Researcher: How does a small helical binder grip a surface that mixes hydrophobic leucine and phenylalanine with acidic side chains and polar loops? Covering the former is favorable, while the latter need partners to replace the water they lose. This site belongs to a bacterial glutamine amidotransferase.

The target sequence is: MKKIIYLYILESMAEWEVGYILQAISMESMLKKQNREFVIKTVGMSKNPIQTIGGLTITPDCLLDEIDENNIVALLLPGAETWNNEENNQILQKALSYIDKGILVGAICGATLPLADLKVLDKFKHTSNSLDYLTLFSKQYSGKKLYVNCPAVVDCNLITASSSGGLLWAKHIIQYLKVFPCEIIESWYNYYFTGDHIYYTELISQSI

The 72-residue minibinder starts as: SAEIEEFLDVAARSSVSLDRRFASRLRDMIDAGEMDNPALLRAFIAYVDGAPSDSSRRAKRLARRLVRELSQ

Structure prediction before any mutation:
């Protein structure tokens, strides 16, 4: 039975922010030839394609009501300029429910704004593009005491990140889900952080 | 100033909800006397960093000009 990581897609998505988590999960087929546990599925409010900020056209794999509630292990919310659109209220209600149930929720960049609006960030340590970003874009935000100035922050089953924190955000996600052993995760992170090929050699020599 | 008012007008009429949200919030804080020049600089930096590039082009251009002017 596959463990499903859902990636919400919406108009104006900042698709580059999810590049590292997509790459990390794709390595399961390279490193775990016989034992692939995780799959990423995209979920949207309609079957119509959306346009990303980076200029991609993406059609979702499934609709919101097609989410496999028995096999979901994470919901990932990317940055976008359209989070205020009312159609997104439904996925945000699911995110609140998943947080309460102990299912991992990841939010990066602009996705932190609706969580601020919903007072989630008042209860969890978190980050965003900046503290000013949260205070200036969300009137309801009162979580300043829990703000941590890092590219990505983990608190229980909530992982938040700045626009520039996609690599560390992905690291925290795969650590939380235990996609790979710790040593493999560190080699992967160091390779993408530094560009030093020794970490790639280290990564592939640790096959599992 | 006239440049800030121009930004607020453009952003308030933007088709991008993020721009309208920022404009409404910033105007409230200015009216409340909460925005000195360092705070305005931080606000426009946060806007430029967080705003989409395509649909916010005019508002983003005005904000970048304001960042340059407020930095001097």
């Amino acid at each position: 039975m596959k463990k499903i990581i859902y990636l919400y897609i919406l108009e104006s998505m900042a698709e580059w922010e999810v590049g590292y988590i997509l790459q990390a999960i794709s390595m399961e087929s390279m490193l775990k030839k016989q034992n692939r546990e995780f799959v990423i599925k995209t979920v949207g409010m309609s079957k119509n394609p959306i346009q990303t900020i980076g200029g991609l056209t993406i059609t979702p794999d499934c609709l919101l009501d097609e989410i496999d509630e028995n096999n979901i292990v994470a919901l990932l919310l990317p940055g976008a300029e359209t989070w205020n659109n009312e159609e997104n209220n439904q996925i945000l209600q699911k995110a609140l429910s998943y947080i309460d149930k102990g299912i991992l929720v990841g939010a990066i960049c602009g996705a932190t704004l609706p969580l601020a609006d919903l007072k989630v960030l008042d209860k969890f340590k978190h980050t965003s593009n900046s503290l000013d970003y949260l205070t200036l874009f969300s009137k309801q935000y009162s979580g300043k005491k829990l703000y941590v100035n890092c590219p990505a922050v983990v608190d229980c089953n909530l992982i938040t990140a700045s626009s520039s924190g996609g690599l560390l955000w992905a690291k925290h996600i795969i650590q939380y889900l235990k996609v790979f052993p710790c040593e493999i995760i560190e080699s992967w992170y160091n390779y993408y952080f530094t560009g030093d090929h020794i970490y790639y050699t280290e990564l592939i020599s640790q096959s599992i | 100033s006239a440049e800030i008012e121009e930004f607020l007008d453009v952003a308030a009429r933007s088709s991008v909800s993020l721009d309208r949200r920022f404009a409404s919030r910033l105007r409230d804080m200015i009216d409340a006397g909460e925005m000195d020049n360092p705070a305005l600089l931080r606000a426009f930096i946060a806007y430029v960093d967080g705003a989409p590039s395509d649909s916010s082009r005019r508002a983003k251009r005005l904000a970048r000009r304001l960042v340059r002017e407020l930095s001097q």

Modeller: All structures and binding effects here are predicted, and none is measured. Each step makes a substitution in the parent sequence, meaning the best design so far, and is compared with it.

Researcher: What does R to P at position 42 of the binder do?

Modeller: It is predicted to weaken binding. R42, in helix 3, lies against target D132 and forms a salt bridge with it. Proline removes the charge and tends to disrupt helices. Either could matter, but the variant has no reliable placement on the target. R42 stays.

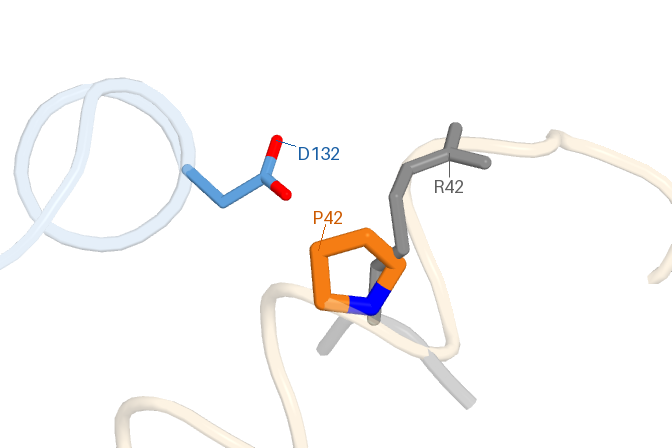
R to P at position 42, overlaid on the parent's pose near target D132, with the old side chain gray, the new one orange and the target blue. Here and below, any dashes link polar atoms that lie close in one sampled model; the text counts only contacts that most of the models share.

Researcher: And R to E at position 42?

Modeller: That is also a predicted loss, with an uncertain binding arrangement. Glutamate suits a helix but would face target D132 with a like charge. Both replacements give up the salt bridge, which suggests that the positive charge is useful here.

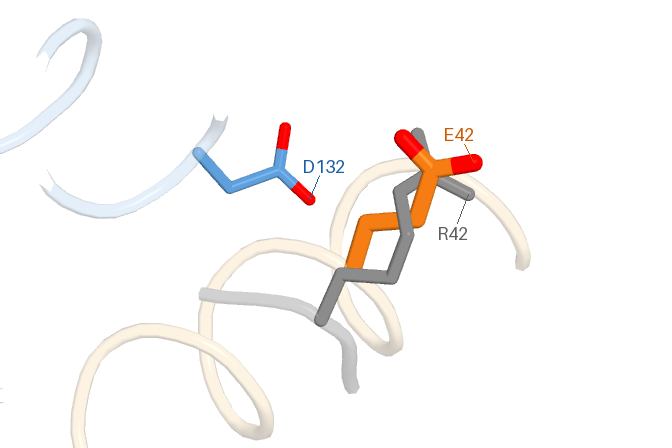
R to E at position 42, with target D132.

Researcher: What about D to W at position 49?

Modeller: Binding is predicted to weaken, so D49 remains. This helix 3 residue only grazes target N129. A large indole may be poorly suited to that polar edge, though there are no dependable contacts for the variant to confirm it.

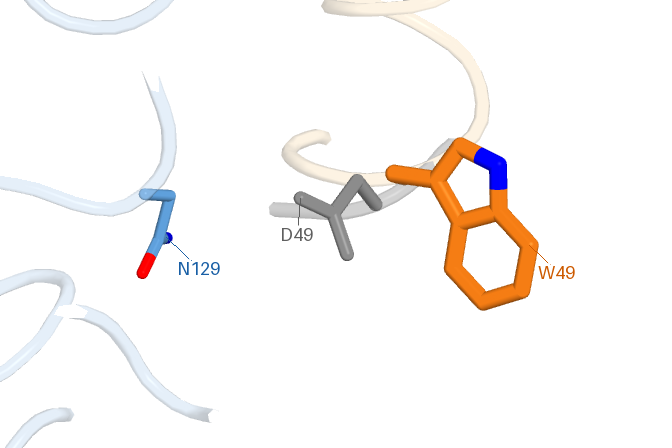
D to W at position 49, with target N129.

Researcher: How does A to H at position 46 fare?

Modeller: It gives a predicted loss. A46, in helix 3, rests its methyl group against target D132. The histidine variant cannot be placed with confidence, and one plausible reason is a lack of room for its ring.

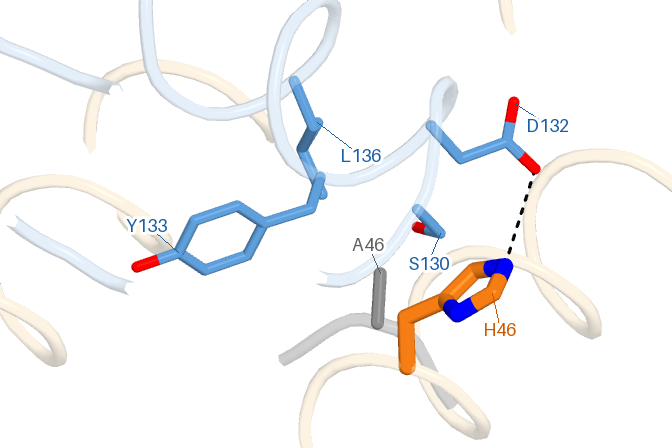
A to H at position 46, with target S130, D132, Y133 and L136.

Researcher: What follows from L to F at position 18?

Modeller: This substitution is predicted to weaken binding, leaving the starting design as the parent sequence. L18, in helix 2, makes a hydrophobic contact with target F137, while the contacts of F18 are uncertain. Both side chains are nonpolar, so size or shape probably separates them.

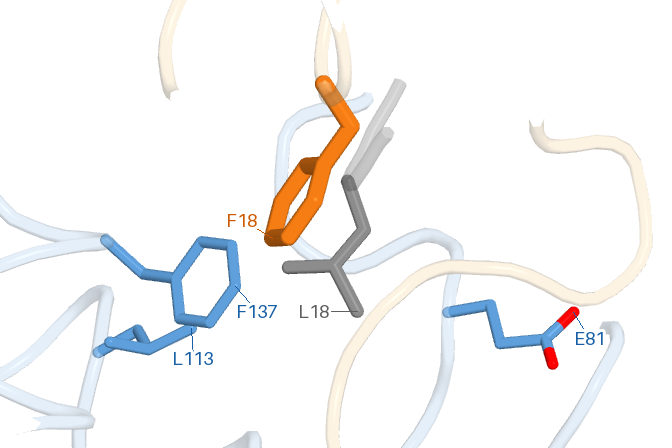
L to F at position 18, with target E81, L113 and F137.

Researcher: And S to R at position 53?

Modeller: That brings a large predicted gain and becomes the parent sequence. S53, in a binder loop, scarcely reaches target I53. Arginine lies against target I53 and E81, forms a salt bridge with E81, and adds a backbone-mediated hydrogen bond with it. Its length probably helps by supplying both a nonpolar stretch and a positive tip.

The interface shifts elsewhere too. Binder S17 trades its hydrogen bond to the target E81 backbone for one to N84, and binder V16 leaves E81. Binder R21 replaces R25 against target K139, while binder L26 meets target L136.

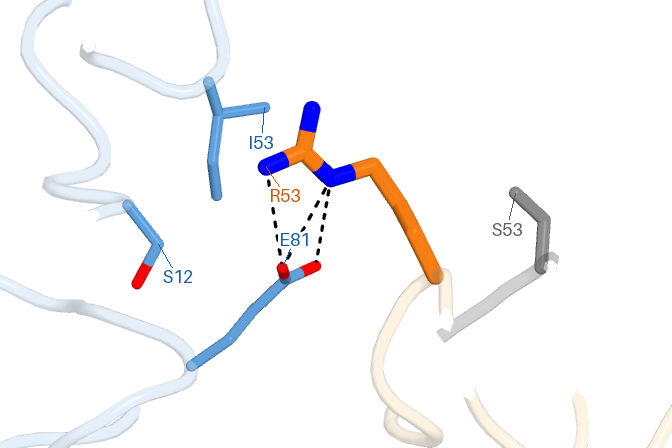
S to R at position 53, with the earlier binder overlaid on the new pose near target S12, I53 and E81.

Researcher: What does M in place of the helix 2 arginine do, as R to M at position 25?

Modeller: It is predicted to weaken binding greatly, so R25 stays. Arginine touches target L136 and hydrogen-bonds to the backbone of T135. Methionine keeps the L136 contact and reaches target K139, but cannot donate that hydrogen bond, which is the likely cost. Binder M29 also shifts from target T135 to L136, and binder R21 loses touch with K139.

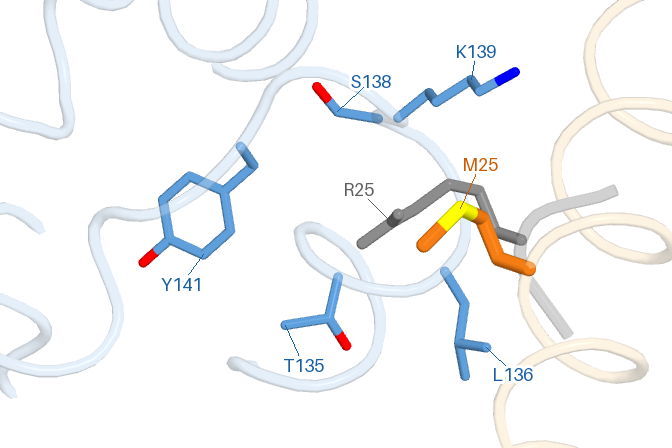
R to M at position 25, with target T135, L136, S138 and K139.

Researcher: How about Y to L at position 47?

Modeller: The predicted loss is large. Y47, in helix 3, sits against target F137, and with leucine no trustworthy bound arrangement emerges. Hydrophobicity alone seems insufficient, perhaps because the contact needs the reach or flat face of an aromatic ring.

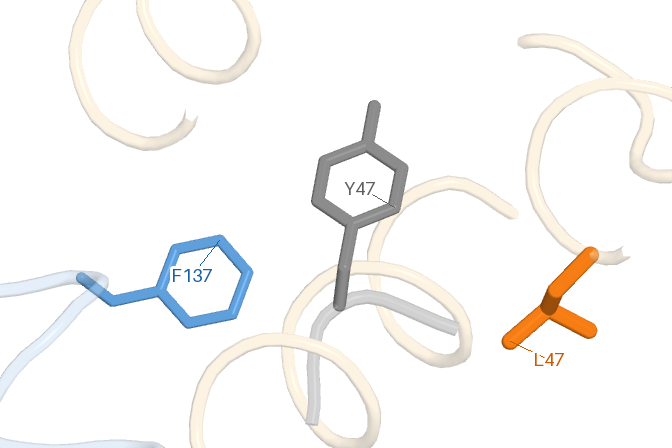
Y to L at position 47, overlaid on the parent's pose near target F137.

Researcher: What happens with F to A at position 22?

Modeller: Predicted binding is essentially unchanged, and the parent sequence keeps F22. This helix 2 residue touches target L136 and F137, and alanine still reaches both, although binder L26 loses its contact with L136. The ring itself appears to add little.

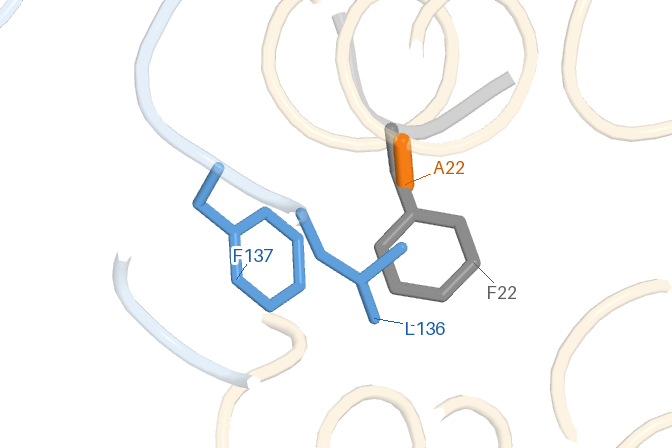
F to A at position 22, with target L136 and F137.

Researcher: And R to P at position 21?

Modeller: Binding is predicted to weaken sharply. From helix 2, R21 forms a salt bridge with target D117 and lies along F137, S138 and K139. Proline retains only the K139 contact, and binder Y47 also comes away from target F137. Distortion of the helix may compound the loss of charge and reach.

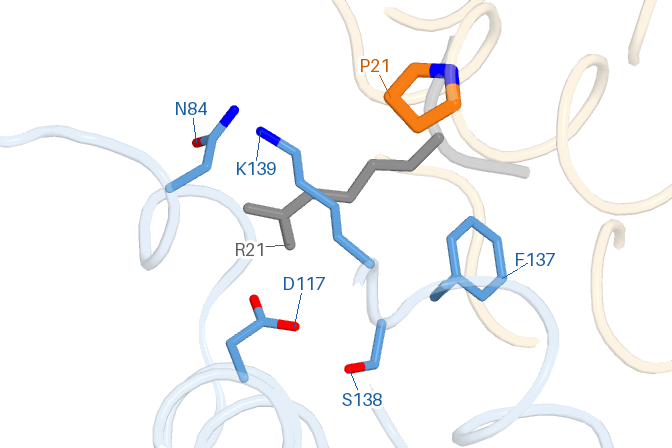
R to P at position 21, with target D117, F137, S138 and K139.

Researcher: What does A to F at position 46 give?

Modeller: A large predicted loss. Alanine fits against target D132, whereas the phenylalanine variant has no well-defined position on the target. Together with the histidine result, this suggests that helix 3 comes too close here to accommodate a ring.

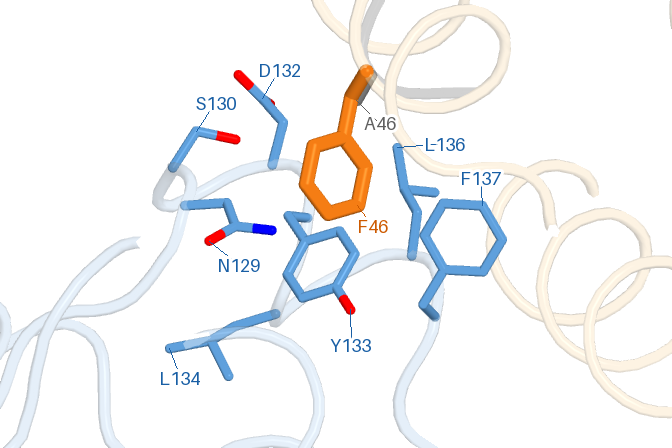
A to F at position 46, overlaid on the parent's pose near target residues including D132, Y133 and L136.

Researcher: How does P to F at position 52 compare?

Modeller: It is predicted to weaken binding substantially. P52 rests against target E81, next to binder R53 in the loop. Proline's restricted backbone may help hold that loop in place, or phenylalanine may simply be too bulky. The variant's structure is too uncertain to distinguish these explanations.

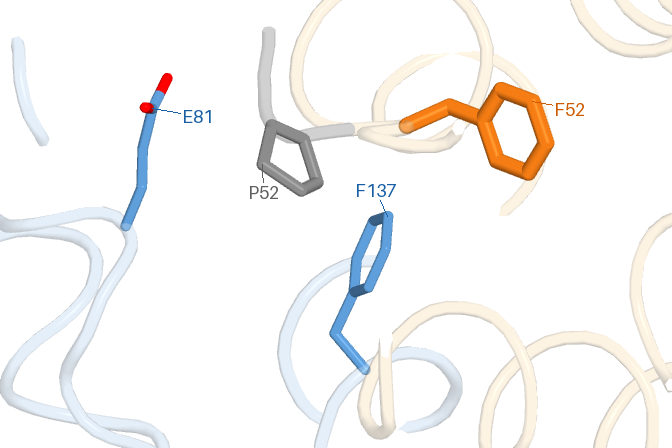
P to F at position 52, overlaid on the parent's pose near target E81 and F137.

Researcher: And its neighbor, A to V at position 51?

Modeller: This step is a predicted loss, so alanine stays. A51 just brushes target F137, and valine instead brushes E81. Binder D28 gains a salt bridge with target K139, and binder R42 and A43 settle against target D132 and L136, respectively. Meanwhile binder R21 leaves K139 and binder Y47 leaves F137. These mixed changes do not clearly explain the outcome.

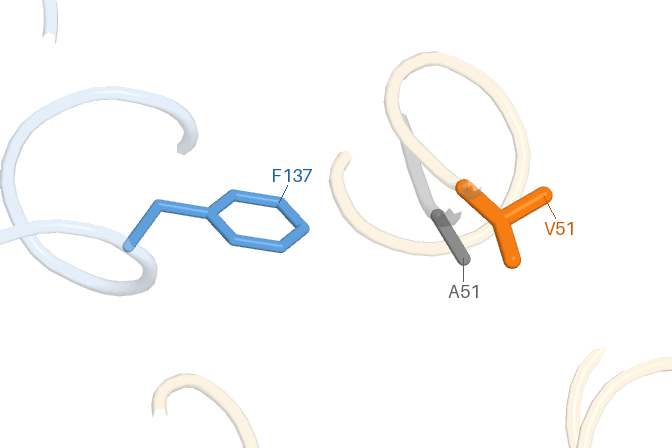
A to V at position 51, with target F137.

Researcher: What about R to M at position 21?

Modeller: The result is a large predicted loss, without a dependable picture of the complex. Methionine is long and comfortable in a helix, but cannot reproduce arginine's salt bridge with target D117. Since proline also fares badly, the missing charged group is a likely common cause.

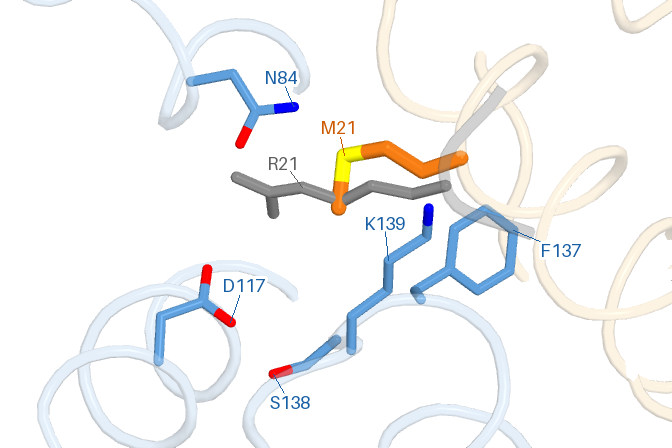
R to M at position 21, with target D117, F137, S138 and K139.

Researcher: What comes of R to Y at position 25?

Modeller: It is predicted to weaken binding markedly, and the parent sequence stands. The new contacts are unresolved. Tyrosine can donate a hydrogen bond, but its rigid ring may be unable to bring the hydroxyl to the target T135 backbone, which flexible arginine reaches.

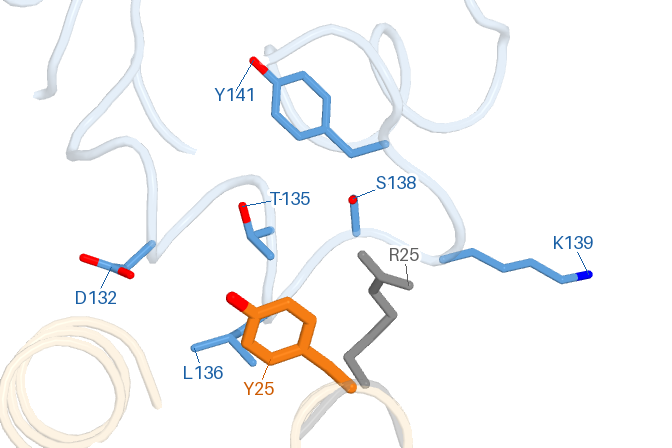
R to Y at position 25, overlaid on the parent's pose near target T135, L136, S138 and K139.

Researcher: How does S to E at position 17 fare?

Modeller: It is predicted to strengthen binding, and E17 joins the parent sequence. Serine at this helix 2 position hydrogen-bonds to target N84. Glutamate keeps such a bond and also lies against N84, so its extra length probably improves the fit. The gain comes despite binder R21 now sitting close to the like charge of target K139.

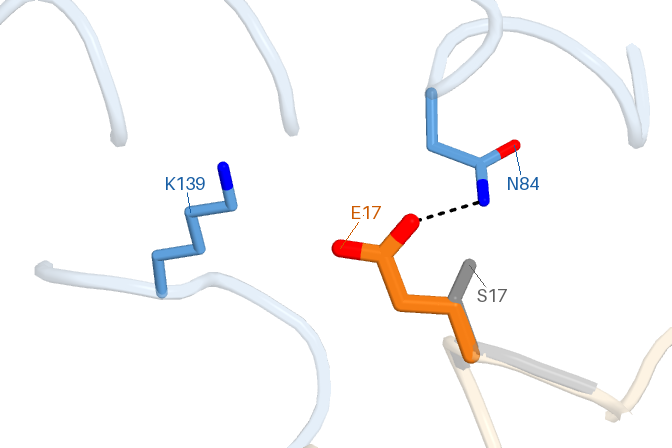
S to E at position 17, with target N84 and K139.

Researcher: And R to N at position 25?

Modeller: That is a predicted gain, and it is carried forward. Asparagine preserves the contact with target L136 and the hydrogen bond to the T135 backbone, then adds bonds to the backbone of target L136 and S138. Its compact amide can both donate and accept hydrogen bonds. Alongside methionine and tyrosine, it suggests that well-placed polar groups matter more here than charge or bulk.

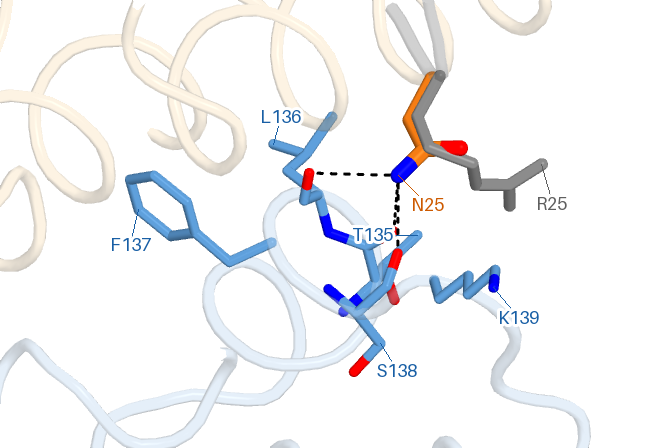
R to N at position 25, with target T135, L136, F137, S138 and K139.

Researcher: Which design is best overall?

Modeller: The one combining S to R at position 53, S to E at position 17 and R to N at position 25. It shows a large predicted gain over the start, and its interface is modelled with confidence.

Its sequence is: SAEIEEFLDVAARSSVELDRRFASNLRDMIDAGEMDNPALLRAFIAYVDGAPRDSSRRAKRLARRLVRELSQ

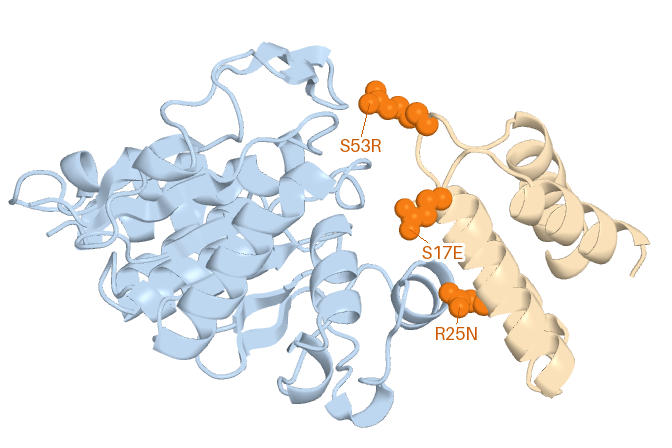
The whole final complex, with the target pale blue, the binder pale orange and the side chains that differ from the start as orange spheres.

Researcher: What does this target want from a binder?

Modeller: The predictions favor hydrophobic cover for target L136 and F137, surrounded by matched polar contacts. Binder L18 and Y47 meet F137, and each does better than the other hydrophobic shape tried. Binder position 22 is more forgiving, accepting alanine as well as phenylalanine.

Around that patch, they favor arginines at binder positions 21, 42 and 53, paired with target D117, D132 and E81, respectively. They also favor a short amide at binder position 25 to bond with the target backbone, glutamate at 17 against target N84, small alanines at 46 and 51, and proline at 52.

The binder substitutions to avoid, on these predictions, are those that remove the paired positive charges, put proline at helical positions 21 or 42, place bulky rings at 46, 49 or 52, or give up the hydrogen bonding from position 25 to the target backbone.